How can antibody loops grip a surface where nonpolar side chains lie among charged and polar ones? Covering the former is favorable, but burying the latter costs their contact with water unless the binder supplies partners. That was the problem posed by a largely helical site on the phosphocarrier protein HPr from Eubacteriales. All structures and binding effects described here were predicted by a model, and none was measured in an experiment.

Target sequence: MTTRKVIAADIESRYEAPGAELVRIACQFQSRIMLKSGDMHINAKSIMGMMAFRPSKGMEIEITAEGDDEEEAVIGIEAFLKNDQVR

Starting antibody Fv: VH: QVQLVQSGAEVKKPGASVKVSCKASGYDFTDNYMHWVRQAPGQGLEWMGYIHAKYDLTKYNEKFKGKATMTSDTSASTAYMELSSLRSDDTAVYYCARPDFPGYFLIAYWGQGTTVTVSS VL: DIVMTQSPSTLSASVGDRVTITCKASQSINSFLAWYQQKPGKAPKLLISDASKLASGVPSRFSGSGSGTEFTLTISSLQPDDFATYFCQQSYRYPPTFGQGTKLEIK

The predicted pose of the binder on its target:
């Protein structure tokens, strides 16, 4: 199990629907991925959960992944939330 | 522009080892995975493993554990793969490769390949 | 490991033909499939990601489709530059795996 905390960058300026994009990214990993912020604790692969979560600039998000690719999952989610995507 | 430039072809005898280098440019070397993929003559592609310098993270395909050792030199923006106890069936082209976000194995950038020939 | 099986192994076709290459996964990979083109002596080149998303700079005559276990790469009007070997690759489950390849020969 791998856990990492991140503060979200201005992902709303880069994506029309950052939550939907994050669900799509999370679904590329086999691991179970959970996002926590304040009292909210959601499955990163759930579009319904993500709509309630609404990741936005300045939000402190705890990423927890468990599975064969848990380390890659945490790295991928963090890179999206920080706008650190290498092209 | 992202570029991956590999070291030149190698001819080795069985039992020797070889170390292939892959120099990256056009991006911050520590910001992405560097994968190694092999292709035996006339065969398909096999994923060997990766290294991620930022997180000091290395993963191997079980098939190549004990055969391959992946390292990097961040100051030189260079990844290395060493093959030990070479056998004739290690004869292949070895590629370094970098993914394109968002997937960790959606390979968009490939080195030119390094041919390793193992013969008596 | 997820086994990726391509068919046919070799395909001969003429310039202008519509050709289809099939890739089957041993279990569902949803849409986490890529297609690569490889010419003799060169590294593979990414053509298609996410089963159907065309990579930048790839001609629109290339298209991909499928989900689950069965996927196709289609070239709508074959050009001389399309002579190559084509590989599918799954990125759904660790370790990522490739199909054995399809050699496309132009008559």
């Amino acid at each position: 199990m791998t856990t990492r905390k991140v503060i979200a960058a201005d992902i709303e300026s880069r994506y029309e629907a950052p939550g939907a994009e994050l669900v799509r990214i999370a679904c590329q990993f086999q691991s179970r991925i959970m996002l926590k912020s304040g009292d909210m604790h959601i499955n990163a692969k759930s579009i319904m959960g993500m709509m309630a979560f609404r990741p936005s600039k300045g939000m402190e998000i705890e990423i927890t992944a468990e599975g064969d690719d848990e380390e890659e999952a945490v790295i991928g989610i963090e890179a999206f939330l920080k706008n650190d995507q290498v092209r | 522009q992202v570029q991956l430039v590999q070291s030149g072809a190698e001819v080795k005898k069985p039992g020797a080892s070889v170390k292939v280098s892959c120099k990256a440019s056009g991006y911050d070397f520590t910001d992405n995975y560097m994968h190694w993929v092999r292709q035996a003559p006339g065969q398909g592609l096999e994923w060997m493993g990766y290294i991620h310098a930022k997180y000091d993270l290395t993963k191997y395909n079980e098939k190549f554990k004990g055969k391959a050792t992946m390292t990097s030199d961040t100051s030189a923006s260079t990844a290395y793969m060493e093959l030990s106890s070479l056998r004739s069936d290690d004869t292949a082209v070895y590629y370094c490769a970098r993914p394109d976000f968002p997937g960790y194995f959606l390979i968009a950038y490939w080195g030119q390949g390094t041919t390793v020939t193992v013969s008596s | 490991d997820i086994v990726m099986t391509q068919s046919p192994s070799t395909l001969s076709a003429s310039v202008g033909d519509r050709v289809t290459i099939t890739c089957k996964a041993s279990q569902s990979i949803n849409s986490f499939l890529a297609w690569y083109q490889q010419k003799p002596g060169k590294a593979p080149k990414l053509l298609i990601s996410d089963a159907s998303k065309l990579a930048s700079g790839v001609p629109s005559r290339f298209s991909g489709s499928g989900s689950g276990t069965e996927f196709t790469l289609t070239i709508s009007s074959l050009q001389p530059d399309d002579f190559a070997t084509y590989f599918c690759q799954q990125s759904y489950r660790y370790p990522p795996t490739f199909g054995q390849g399809t050699k496309l020969e132009i008559k």

Numbering runs sequentially along each chain and follows no antibody scheme. Binder residues carry the label VH or VL, and unlabeled residues belong to the target. Each variant was built on, and compared with, the best design so far, called the incumbent.

VH F101V with VL Y92T was predicted to be damaging. In the starting design, VH Phe101 of CDR-H3 lay against Ala79, Phe80 and Gln85, while VL Tyr92 of CDR-L3 only grazed Gln28. The variant could not be placed reliably on the target, so its contacts were unknown. Valine probably covered too little of the surface the phenyl ring had occupied, although the two replacements could not be separated.

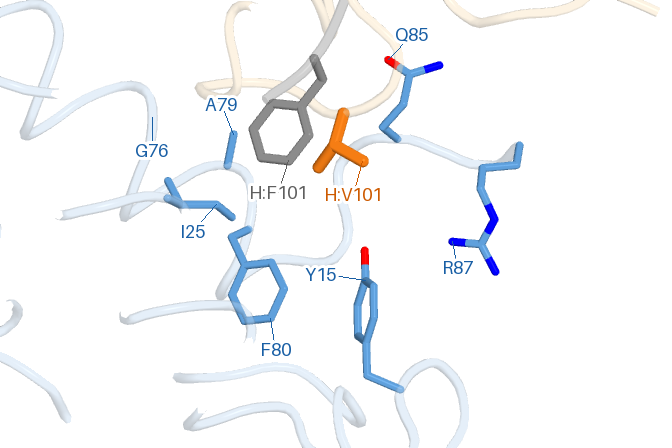
VH F101V, with the old side chain in gray, the new one in orange, and target Tyr15, Ile25, Gly76, Ala79, Phe80, Gln85 and Arg87 in blue. In every panel, a dashed line is a polar contact in that particular model; some don't hold up in repeat predictions, and the text doesn't count them.

The pair VH N32Y and VH F105L was predicted to be strongly advantageous, and it became the incumbent. VH position 32, in CDR-H1, brushed Val86 both before and after, and VH position 105, in CDR-H3, had no lasting contact in either form. Elsewhere, VH Tyr33 left Ile75 and VH Tyr55 left Arg4. These contacts did not explain the gain, which may have involved the shape of the loops.

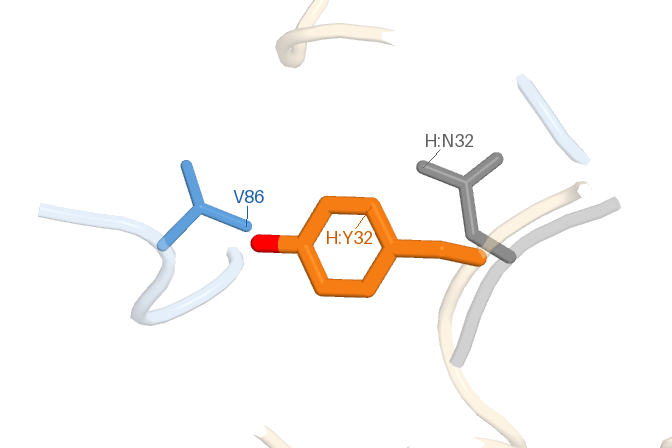
VH N32Y beside target Val86.

VL A55E together with VL Y92F was predicted to be advantageous, and both were carried forward. VL Ala55 in CDR-L2 had made no persistent contact, whereas the longer, negatively charged glutamate formed a salt bridge with Arg87. Without its hydroxyl, the ring at VL position 92 went from skimming Cys27 and Gln28 to packing against them. VH Asp100 also packed and paired with Arg87, and VH Tyr32 gained a hydrogen bond to the Val86 backbone. The added charge pair and the closer ring were both plausible contributors.

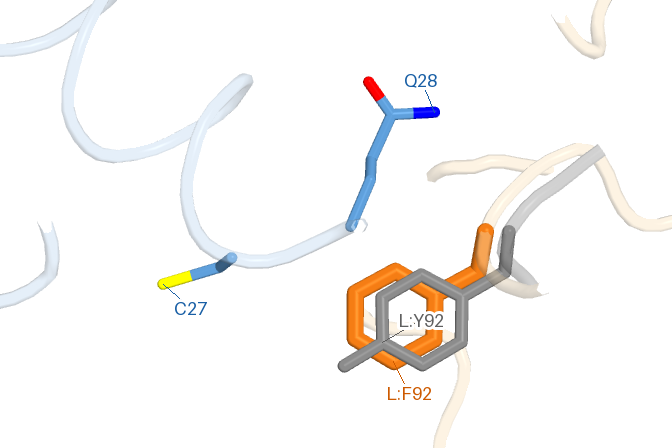
VL Y92F with target Cys27 and Gln28.

Combining VH D100N with VH Y104P was predicted to be severely damaging. In CDR-H3, the neutral VH Asn100 lost the salt bridge to Arg87 and scarcely reached it. VH Tyr104 had spanned Phe29 and Glu72, but proline retained only Phe29. The bridge from VL Glu55 to Arg87 and the packing of VH Tyr33 on Glu72 also disappeared. Lost charge, lost ring surface and proline's constraint on the backbone could each have mattered.

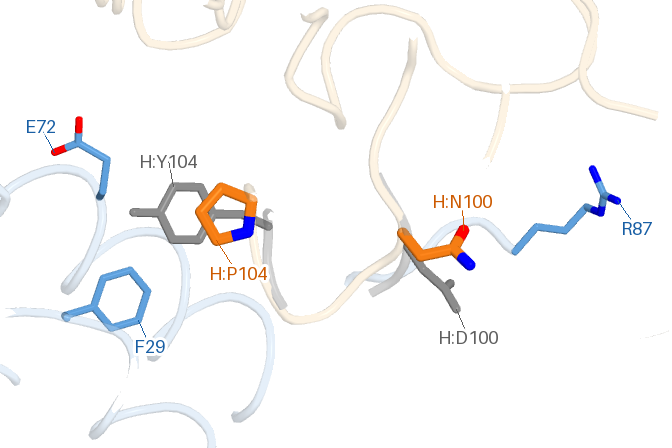
VH Y104P and VH D100N with target Phe29, Glu72 and Arg87.

For VH R98Y with VL S91T, the predicted effect was damaging. VH Arg98 had lightly touched Val86 and Arg87, and tyrosine settled against Val86 alone. VL Thr91 preserved the backbone hydrogen bond to Gln28. Around them, VH Tyr32 switched its hydrogen bond from the Val86 backbone to that of Gln85, VH Phe101 left Gln85, and VL Arg93 left Gln30. New packing by VH Tyr27 on Val86 and VH Tyr33 on Ile75 apparently did not compensate.

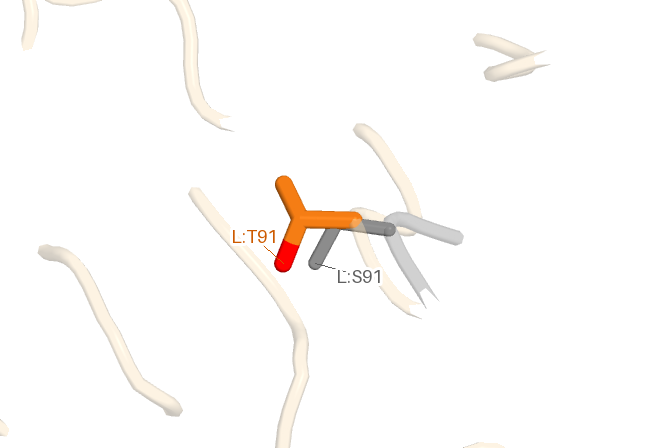
VL S91T, with no target residue near enough to be drawn.

On its own, VH Y50L was predicted to be severely damaging. VH Tyr50 in CDR-H2 had both rested against Glu72 and hydrogen bonded to it. Leucine, shorter and without a hydroxyl, made no stable contact. The binder shifted, with VH Phe101 trading Ala79 for Tyr15, and VL Ser91 and VL Phe92 losing their contacts with Gln28. The tyrosine's hold on the carboxylate therefore seemed to help position both chains.

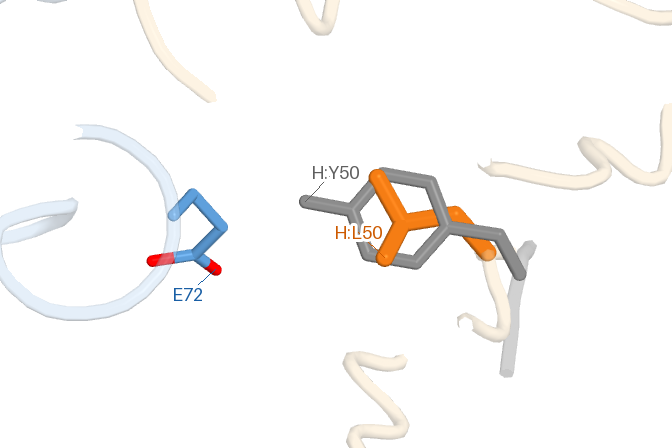
VH Y50L next to target Glu72.

The variant carrying VH Y104L and VL F92H was predicted to be highly damaging. VH Leu104 kept Phe29 and picked up Ile25, but no longer reached Glu72. The smaller, more polar VL His92 made only glancing contact with Cys27, Gln28 and Gln30, and VH Asp100 lost its hold on Arg87. Poorer packing at either replaced position was a reasonable explanation, but this variant could not apportion the loss.

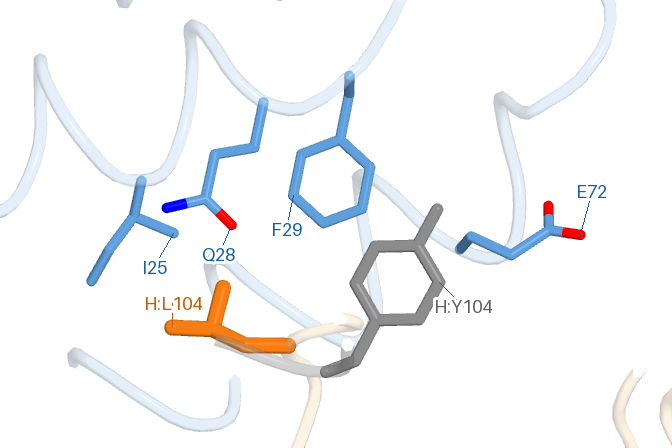
VH Y104L among target Ile25, Gln28, Phe29 and Glu72.

VH F101I with VH Y109T was predicted to be damaging. In the incumbent, VH Phe101 touched Arg14, Ala79, Phe80 and Gln85, of which isoleucine kept just Ala79. VH Thr109 gave up the tyrosine's faint contact with Arg87. VH Pro102 gained packing on Gly76 and Phe80, and VH Tyr55 bonded to Arg4, without rescuing the variant. As with valine, a branched aliphatic side chain seemed a poor substitute for the broad ring, though neither was tested alone.

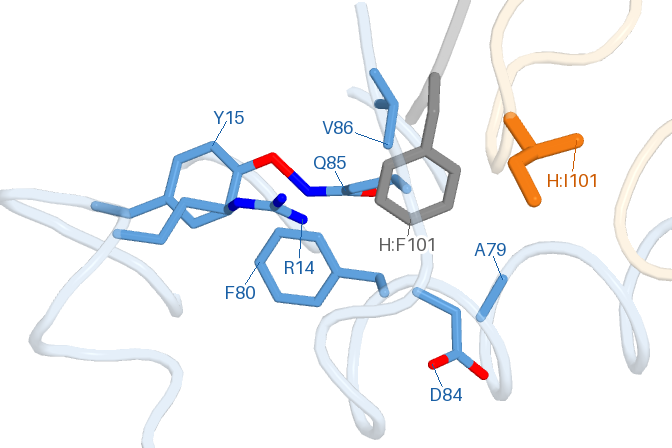
VH F101I with target Arg14, Tyr15, Ala79, Phe80, Asp84, Gln85 and Val86.

The single replacement VH D31Q was predicted to be tolerated, with no clear change, so the incumbent stayed. This CDR-H1 position lost its packing on Gln85 but kept its backbone hydrogen bond there, a bond that need not depend on the side chain. The salt bridge between VL Glu55 and Arg87 also lapsed, which suggested that this pair was not essential.

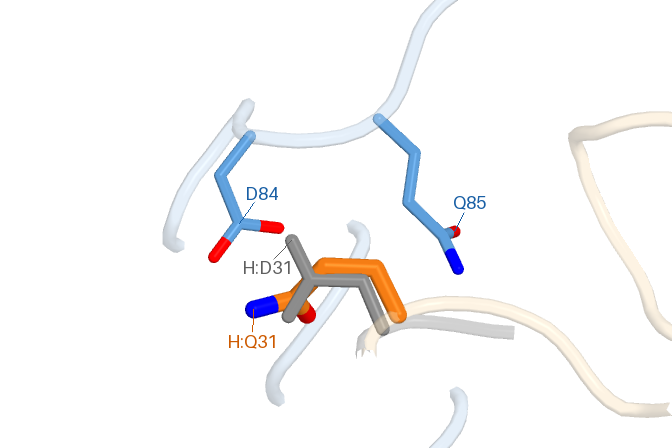
VH D31Q near target Asp84 and Gln85.

VH G103N was predicted to be advantageous and joined the incumbent. Glycine at this CDR-H3 position had hardly reached Gln28, whereas asparagine hydrogen bonded to it. An amide suits glutamine because each can both donate and accept hydrogen bonds. VL Phe92 added a backbone hydrogen bond to the same residue, and VH Phe101 gained Val86. These additions appeared to outweigh the lost packing of VH Lys59 on Glu72 and VL Arg93 on Gln30.

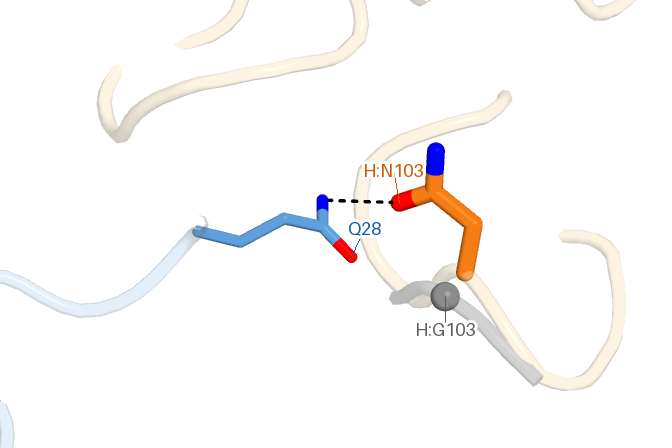
VH G103N beside target Gln28.

Together, VH K59E and VL S91M were predicted to be severely damaging. VH Lys59 in CDR-H2 had formed a salt bridge with Glu72 and a hydrogen bond to the Asp68 backbone, while VL Ser91 had bonded to Gln28 through its own backbone. No dependable binding geometry emerged for the variant. Reversing the charge beside an acidic patch probably caused repulsion, and the larger methionine may have added crowding.

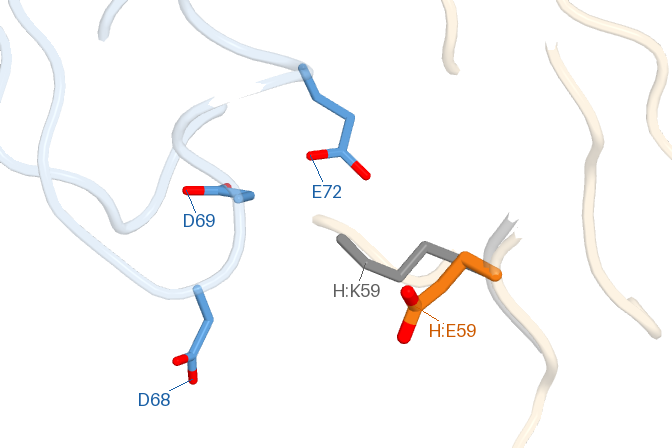
VH K59E with target Asp68, Asp69 and Glu72, the variant superimposed on the earlier design's pose.

VL S31Q was predicted to be tolerated but essentially neutral, and it was not kept. VL Ser31 in CDR-L1 had hydrogen bonded to Arg24, while glutamine found no regular partner. The bond seemed dispensable, perhaps because VL Asp50 and VL Phe32 also engaged that arginine.

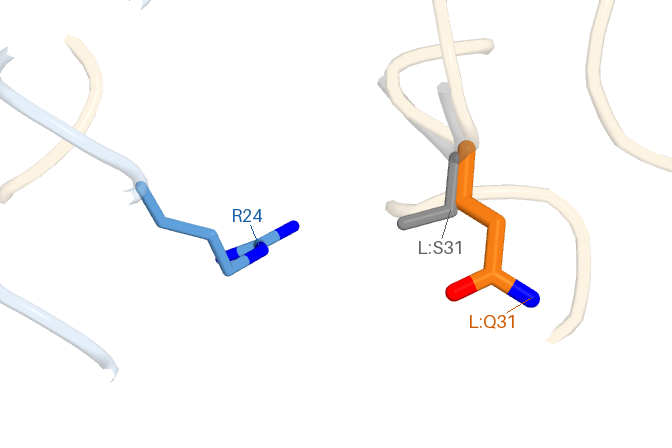
VL S31Q near target Arg24.

With VH D100Q and VH Y104R, the predicted effect was highly damaging. The incumbent had held Arg87 through VH Asp100, and Phe29 and Glu72 through VH Tyr104, but the variant's placement was too uncertain to show what replaced those contacts. Although arginine could in principle pair with Glu72, nothing here suggested that it could stand in for the aromatic ring.

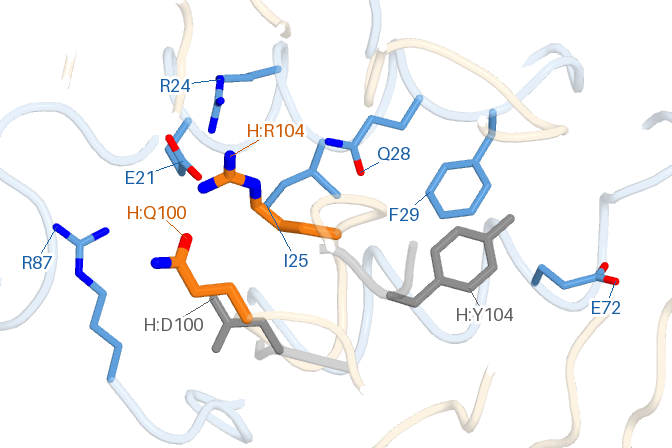
VH Y104R and VH D100Q with target Glu21, Arg24, Ile25, Gln28, Phe29, Glu72 and Arg87.

VH D100S with VH Y109D was predicted to be tolerated, about level with the incumbent, which was retained. Serine gave up the salt bridge and merely brushed Arg87, and VH Asp109 lost the tyrosine's marginal contact with it. Unless the new aspartate compensated at a distance, the charge at VH position 100 was expendable. That pointed toward VH position 104 as the likelier source of harm when the two had been replaced together.

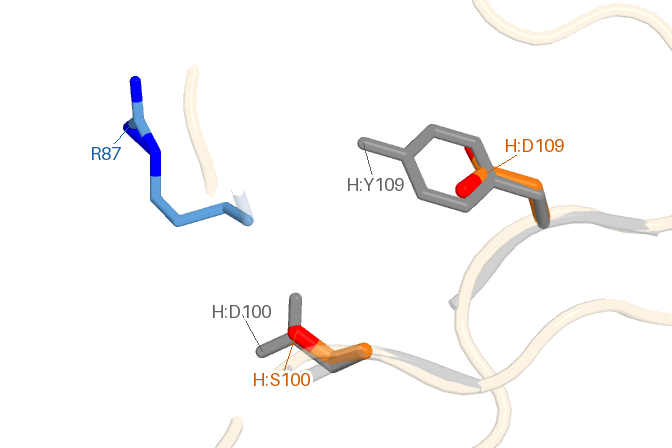
VH D100S and VH Y109D with target Arg87.

Tested alone, VH Y104L was predicted to be severely damaging. This time leucine kept Glu72 and lost Phe29, and the binder moved. VH Asp31 lost its bond to Gln85, VH Arg98 its bond to the Arg87 backbone, and VH Leu57 its packing on Glu71, while new contacts formed with Ile25, Gln28 and Arg87. In neither leucine variant did the side chain span Phe29 and Glu72, so tyrosine's reach across both was probably its contribution.

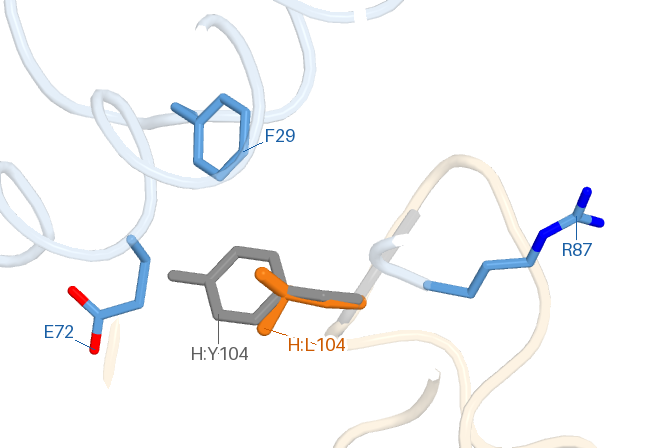
VH Y104L with target Phe29, Glu72 and Arg87, the old binder superimposed on the new pose.

VL F32E combined with VL S91Y was predicted to be highly damaging. VL Phe32 in CDR-L1 had lain across Arg24 and Gln28, and VL Ser91 had made its backbone bond to Gln28. Neither new residue held a contact, despite glutamate's potential to pair with arginine. VH Arg98 and VH Asp100 also lost their bonds to Arg87, and VH Phe101 left Arg14. Removing one ring or forcing in another may have unsettled the neighboring CDR-H3.

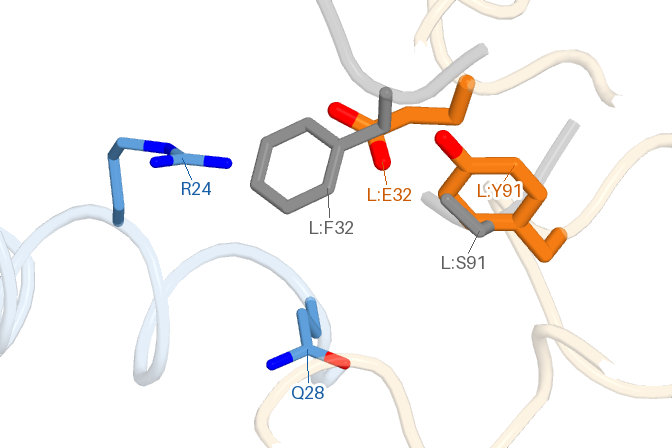
VL F32E and VL S91Y with target Arg24 and Gln28.

The best design overall carried VH N32Y, VH G103N, VH F105L, VL A55E and VL Y92F. It was predicted to be far better than the start, and its interface was modelled with confidence.

Its sequence: VH: QVQLVQSGAEVKKPGASVKVSCKASGYDFTDYYMHWVRQAPGQGLEWMGYIHAKYDLTKYNEKFKGKATMTSDTSASTAYMELSSLRSDDTAVYYCARPDFPNYLLIAYWGQGTTVTVSS VL: DIVMTQSPSTLSASVGDRVTITCKASQSINSFLAWYQQKPGKAPKLLISDASKLESGVPSRFSGSGSGTEFTLTISSLQPDDFATYFCQQSFRYPPTFGQGTKLEIK

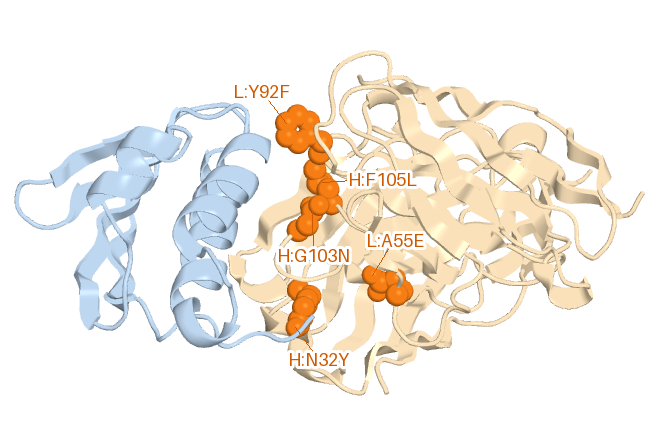
The whole final complex, with the target in pale blue, the binder in pale orange and side chains that differ from the start as orange spheres.

The predictions most clearly favored tyrosine at VH position 50, bonded to Glu72, and at VH position 104, spanning Phe29 and Glu72, along with asparagine at VH position 103 to meet Gln28. On the weaker evidence of paired replacements, they favored phenylalanine at VH position 101 and VL positions 32 and 92, a positive charge at VH position 59, arginine at VH position 98 and a small serine at VL position 91. VH Tyr32 and VH Leu105 were favored as a pair, for unclear reasons. Acidic partners suited Arg87, though either salt bridge could be lost at little predicted cost, and position 31 of each chain accepted glutamine. The predictions argued against trading the central aromatic rings for aliphatic or charged side chains, placing an acid opposite Glu72, and adding bulk at VL position 91.